Minibinder variants against a DUF4286 domain-containing protein

The target was a DUF4286 domain-containing protein from Archangiaceae.

Target sequence: MKTALYSVTIEVAPGSEEAWNRWHEDIHVPEVLRQPGFLRCRKWKDTAKAADGWVRYVCHFELTSLEAVEHYVASDAAKHLRAESDKHFGYVTRPSRAVLTEVASFG

Starting minibinder: SKEKIPVVAMVEKEGEDAELYLNFKNPKSEGVRGPPFKAKSLEEIKKKIVEVVESRGFKVLEMKLDAIEDPIFAEGKPGKFIFFKLIVEKQ

Co-folded model of the target and the binder:
């Protein structure tokens, strides 16, 4: 099975970190994971800050396939979930997204 | 079954307008959204949370206010997130 990764990088204004993380972890990520094709999410915090002091988080969402990622990204559910994030935190976050497939793995 | 399940409840308020989100932290990680409602106080909010939880066949064993957060919504308007932590038991 060839899983794929939907990688979401979120830079967060330092004064908003607590509020964003609480909402993101308790409400938003669980809702994303309930969508078809999602297997798990690992959330990472960059130990270095961006040049302007914002804090960078990376969410690696693993899905069953590249097709599942593409289906989610185009879905009404994804549109709604992005709109909710923007509605609540659009002034204090800077998201970017990547769709990744595994080229090689080493153990 | 007497399984005790942690639940996070978040209420999003804009003035008296409120919306409830529940995340049941069971193995299925079940989410529930209540319909919009009006609330003027934390007591009214607590009552609504209990109502929705009980309507789904659970008894509330514990409920505590966890946090109040004041995000600035994308339109520049202040809002409020009110988080509760519950322990519930399926009936």
């Amino acid at each position: 099975m060839k899983t794929a990764l939907y990688s979401v990088t979120i830079e967060v204004a330092p004064g908003s970190e607590e509020a964003w993380n609480r909402w993101h972890e308790d409400i938003h990520v669980p809702e994303v994971l309930r969508q078809p094709g999602f297997l798990r999410c690992r959330k990472w915090k960059d130990t270095a800050k961006a040049a302007d002091g914002w804090v960078r988080y990376v969410c690696h969402f693993e899905l069953t396939s590249l097709e599942a990622v593409e289906h989610y990204v185009a879905s009404d559910a994804a549109k709604h979930l992005r709109a909710e994030s923007d509605k609540h935190f659009g002034y204090v976050t800077r998201p970017s997204r990547a769709v990744l497939t595994e080229v090689a793995s080493f153990g | 079954s007497k399984e005790k399940i942690p639940v996070v409840a978040m209420v999003e308020k804009e003035g008296e307008d409120a919306e409830l989100y529940l995340n049941f932290k069971n193995p299925k990680s079940e989410g529930v959204r209540g319909p919009p409602f009006k609330a003027k106080s934390l007591e009214e909010i607590k009552k609504k949370i209990v109502e929705v939880v009980e309507s789904r066949g659970f008894k509330v064993l514990e409920m505590k206010l966890d946090a109040i957060e004041d995000p600035i919504f994308a339109e520049g308007k202040p809002g409020k997130f009110i988080f509760f932590k519950l322990i519930v038991e399926k009936q």

All structures and binding changes here were computed, not measured, and reflect how a model rated each variant's predicted interface.

The first mutant, G31Q in the binder's third strand, was predicted to bind more weakly than the start. Glycine had only grazed target R34, whereas glutamine lay against target E31 and R34 and hydrogen-bonded to the I27 backbone. However, the salt bridges from binder E12 to target K87 and binder R33 to target E31 disappeared, as did binder N23's packing with target P30. These losses probably outweighed the gains, and the start remained the working design.

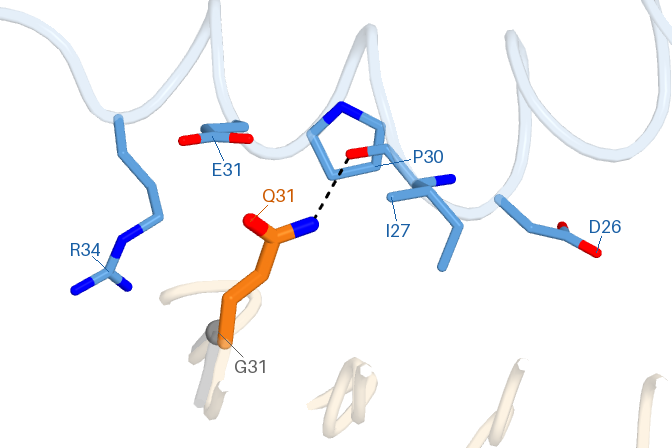
G31Q with the old side chain in gray, the new one in orange, and target residues including I27, E31 and R34 in blue. In every panel, a dashed line is a polar contact in that particular model; the description keeps to bonds found in a majority of the models.

The loop swap E75I also weakened predicted binding. The glutamate had made only glancing contact with target Y91, and the mutant could not be placed reliably, so the contacts did not explain the loss.

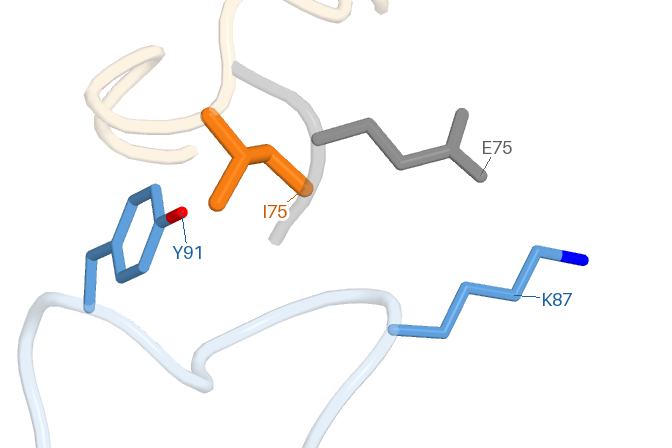
E75I, shown with target K87 and Y91.

Combining Y21W, N23M and P71Y gave a mutant predicted to bind far more weakly. In the second strand, binder Y21 had rested on target I27, while N23 had touched target P30 and hydrogen-bonded to the D26 backbone. The loop proline had met target F89. No dependable pose emerged, and no single swap could be blamed.

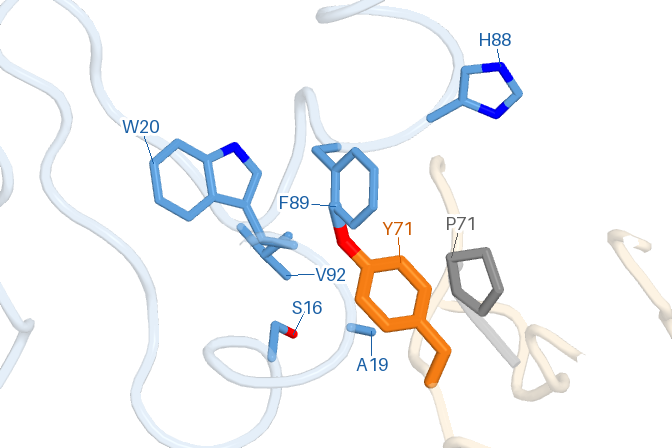
P71Y, shown with target residues including W20, H88 and F89.

With K25Q, A74K and F83S, predicted binding was again far weaker. Binder K25 had formed a salt bridge with target D26, A74 had contacted target K87 and Y91, and F83 had covered target R22 and W23. Losing both a charge pair and an aromatic ring may have been costly, though the new pose was uncertain.

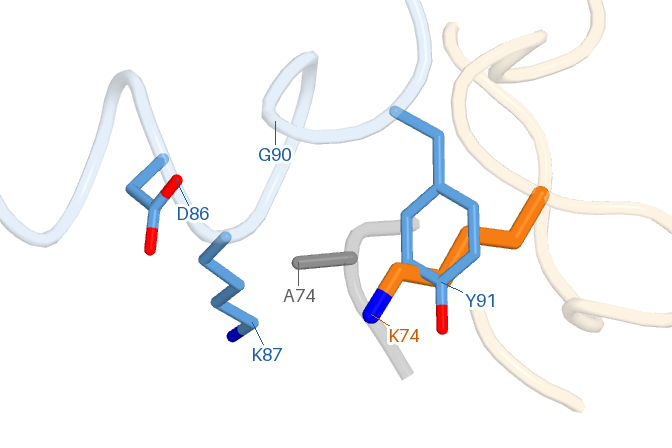
A74K overlaid on the earlier design's pose, with target D86, K87, G90 and Y91.

S29L, in a binder loop, was predicted to bind more weakly. Leucine kept serine's backbone hydrogen bond to target R34, and binder N23 gained a hydrogen bond to the same arginine. The contacts offered no reason for the decline.

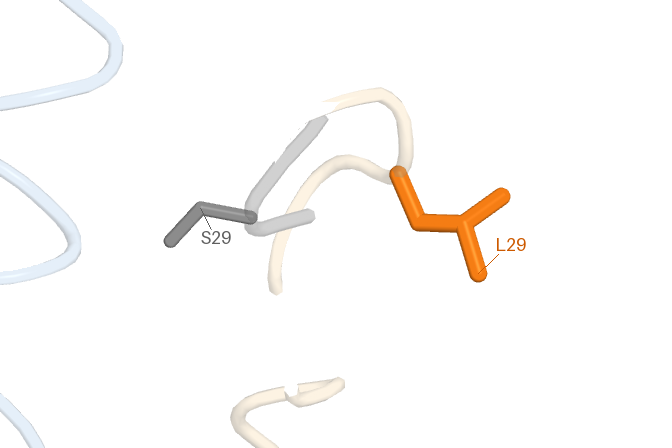
S29L with the old binder overlaid on the new pose and no target residue near enough to draw.

The mutant carrying E14Y, E69W and F81T was expected to bind far more weakly. Binder E14 had lacked a steady partner, but E69 had paired with target R22 and touched A19, and F81 had nestled against target W23, H88 and F89. The swaps at 69 and 81 were thus the likelier causes, although the mutant's position was unresolved.

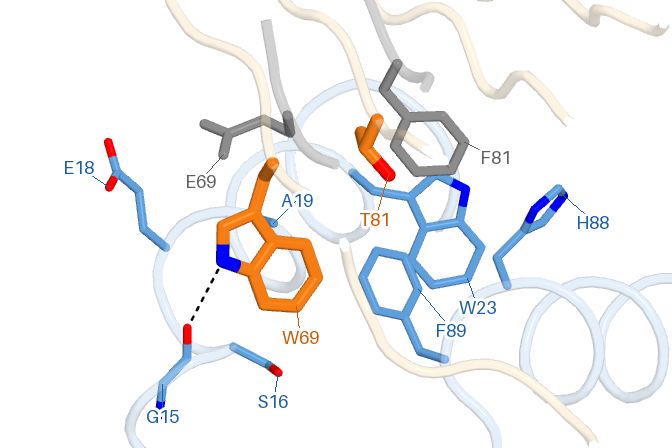
E69W and F81T, with target residues including A19, W23, H88 and F89.

Reversing a third-strand charge with R33D led to weaker predicted binding. The arginine had formed a salt bridge with target E31. The new pose was unreliable, but an aspartate could not preserve that pairing and would probably be repelled.

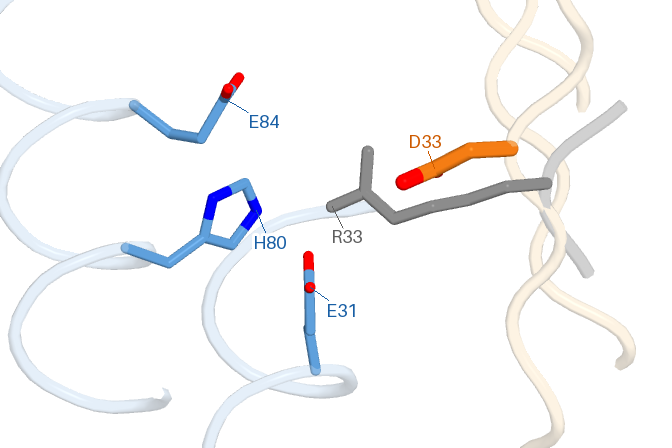
R33D, shown with target E31, H80 and E84.

A67Y, in the fourth strand, was predicted to bind more weakly too. The small alanine had sat against target R22, which also paired with binder D66 and E69. Tyrosine may have crowded this cluster, though there was no trustworthy pose to confirm it.

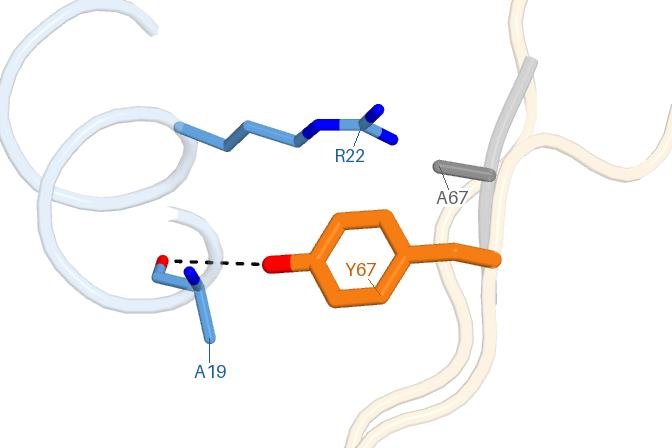
A67Y, shown with target A19 and R22.

The loop swap A74L left predicted binding about the same. Alanine had leaned on target K87 and used its backbone to hydrogen-bond with the K87 backbone and with target Y91. Leucine simply packed against Y91, apparently an even trade, and was not carried forward.

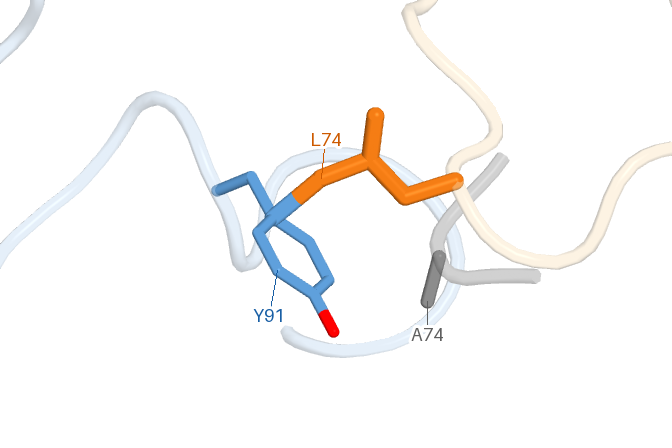
A74L and target Y91, with the old binder overlaid on the new pose.

Together, E12T, A67Y and F81Y made predicted binding far weaker. Binder E12 had formed a salt bridge with target K87 and a hydrogen bond with H88, which a short, neutral threonine would struggle to maintain. A67Y had already been unfavorable alone, and F81Y added a hydroxyl to a ring that had faced target aromatics. The complex could not be modelled with confidence, and each swap's share remained unknown.

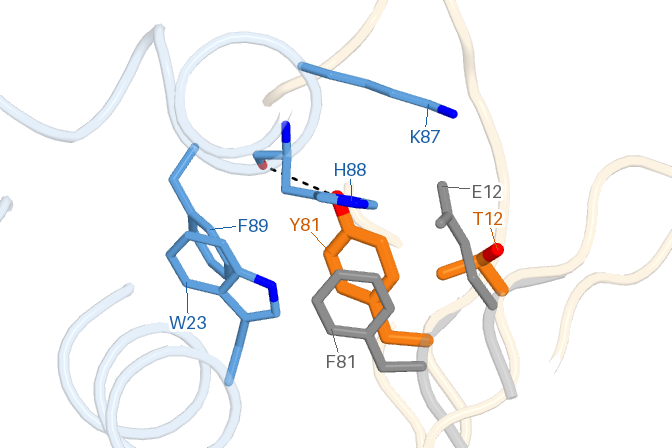
F81Y and E12T, with target W23, K87, H88 and F89.

E69F, in the fourth strand, was predicted to bind more weakly. The glutamate had sat near the like-charged target E18, but it had also touched A19 and formed a salt bridge with R22. Although the mutant's placement was uncertain, the result suggested that the attraction was worth more than relief from the repulsion.

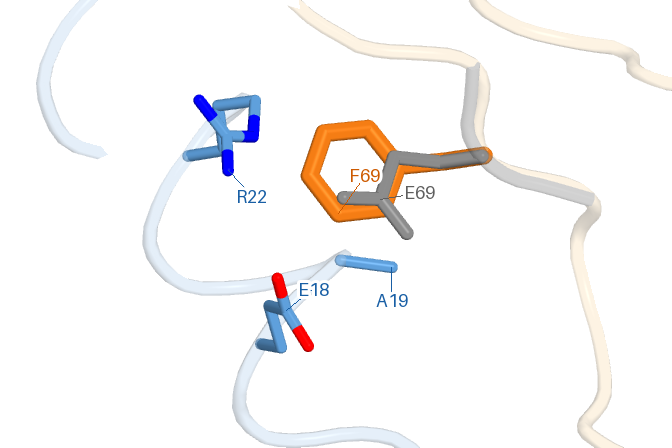
E69F overlaid on the earlier design's pose, with target E18, A19 and R22.

The A74S mutant was predicted to bind about as tightly as the working design, which was still the start. Serine retained alanine's contacts with target K87 and added hydrogen bonds to the D86 and K87 backbones, but lost the bond to target Y91. The position seemed tolerant, and alanine stayed.

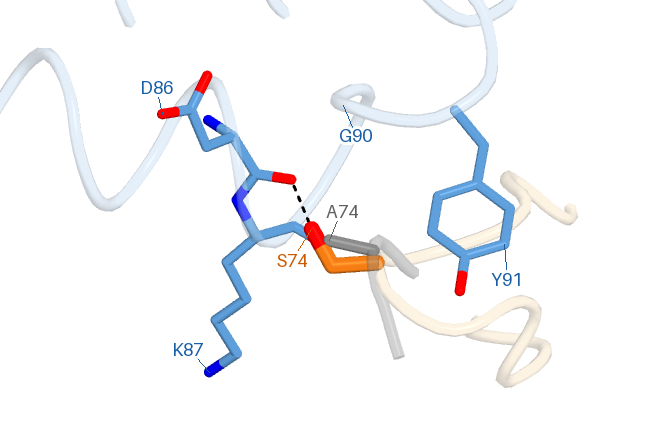
A74S, shown with target D86, K87, G90 and Y91.

F81L, in the fifth strand, was predicted to bind far more tightly and became the working design. Where phenylalanine had contacted target W23, H88 and F89, leucine touched only H88. Binder N23 gained a hydrogen bond to target R34, while binder E12 lost its hydrogen bond to target H88. These contacts did not account for so large a gain, but a smaller, still hydrophobic side chain may have let the surfaces settle together more easily.

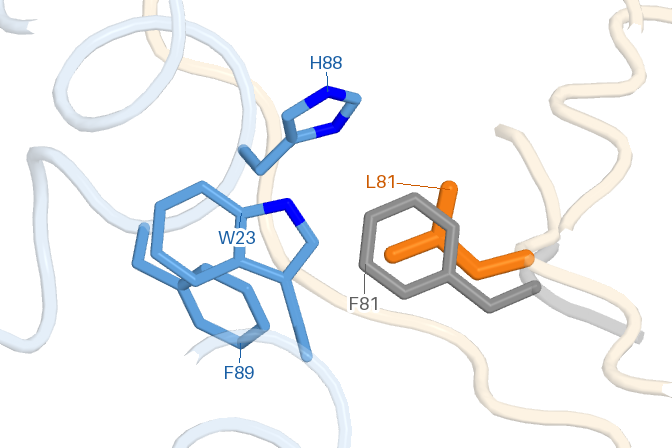
F81L, shown with target W23, H88 and F89.

Adding G31I to this design weakened predicted binding. In place of glycine's faint contact with target R34, isoleucine pressed against target E31. New polar contacts appeared, including a salt bridge from binder E19 to target K87, while binder A74 lost its hydrogen bond to target Y91. As with glutamine, a side chain here may have shifted the wider interface unfavorably, and glycine was retained.

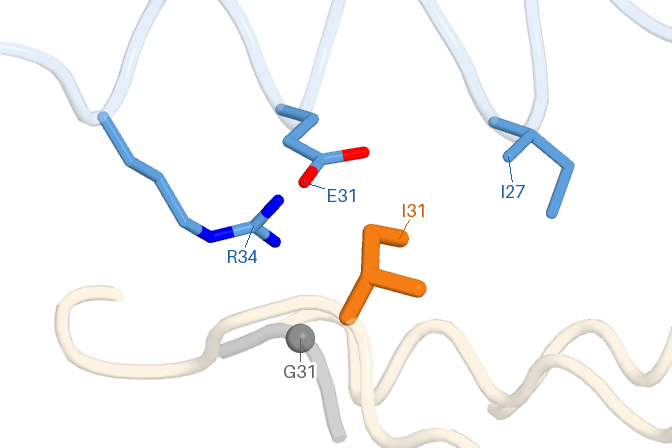
G31I, shown with target I27, E31 and R34.

The mutant with Y21R, N23E and F83W was predicted to bind more tightly, and all three swaps joined L81 in the working design. Binder R21 kept tyrosine's packing against target I27 and exchanged a hydrogen bond to R34 for salt bridges with target E31 and E84. Binder E23 gave up asparagine's contacts with target D26 and P30, rested on I27, and turned the hydrogen bond with R34 into a salt bridge. Binder W83 still covered target R22 and W23 and now reached I27, while binder R33 gained a salt bridge with target E84. Better charge matching and broader packing plausibly helped, but none of these swaps was tested alone.

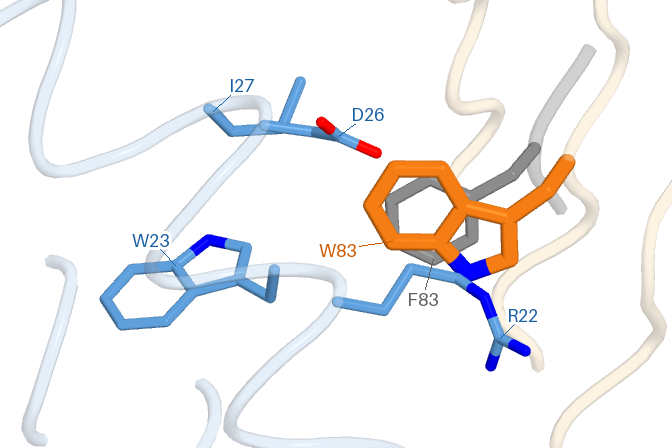
F83W, shown with target R22, W23, D26 and I27.

Against that working design, G31I, E69Y and W83F together were predicted to bind far more weakly. The swaps removed the charge that paired binder E69 with target R22, shrank the ring spanning target R22, W23 and I27, and repeated an isoleucine that had been unfavorable alone. Any of these could have contributed, and no reliable pose was found.

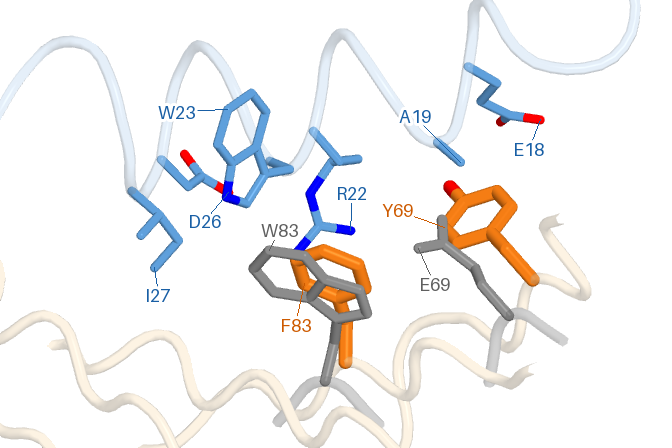
E69Y and W83F, with target residues including A19, R22, W23 and I27.

E12A, R21Y and G31I likewise produced far weaker predicted binding. Alanine could not replace binder E12's salt bridge with target K87, nor tyrosine those of binder R21 with target E31 and E84. The pose was uncertain, and the effect of these losses could not be separated from that of the added bulk at binder position 31.

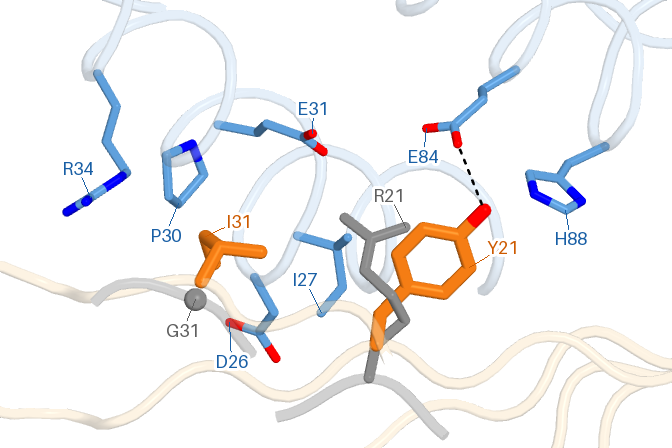
R21Y and G31I, with target residues including I27, E31, R34 and E84.

The best design overall carried Y21R, N23E, F81L and F83W. It was predicted to bind far more tightly than the start, with a confidently modelled interface.

Final sequence: SKEKIPVVAMVEKEGEDAELRLEFKNPKSEGVRGPPFKAKSLEEIKKKIVEVVESRGFKVLEMKLDAIEDPIFAEGKPGKLIWFKLIVEKQ

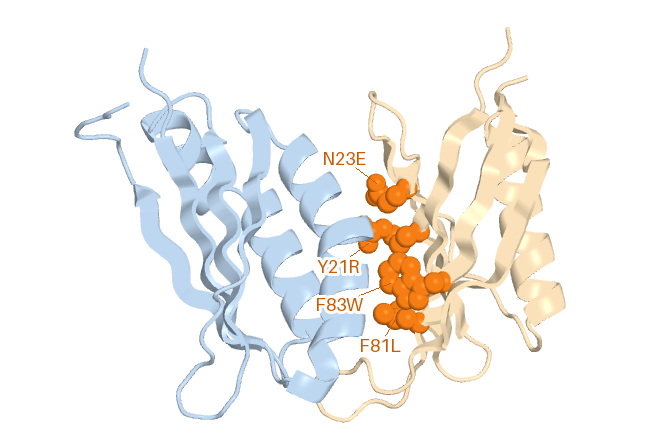
The whole final complex, with the target in pale blue, the binder in pale orange and the side chains that differ from the start as orange spheres.

Taken together, the predictions favored hydrophobic cover for the target's helical W23 and I27, surrounded by complementary charges. Binder M10 and the large aromatic W83 supplied that cover, with V8 against target D26. Acidic binder residues at 12, 23, and 66 and 69 met target K87, R34 and R22, respectively. Basic binder residues at 21 and 33 faced the target's acidic E31 and E84 patch, and K25 paired with target D26. The binder loop from 72 to 74 added packing and backbone hydrogen bonds around target K87, H88 and Y91, with position 74 accepting alanine, serine or leucine.

The clearest single preference was for leucine over phenylalanine at binder position 81. The predictions also favored keeping binder G31 and A67 small, and argued against an acid at 33, an aromatic ring in place of E69, and bulky hydrophobic replacements for S29 or E75. Extra contacts at a swapped position were not, by themselves, a sign of tighter predicted binding.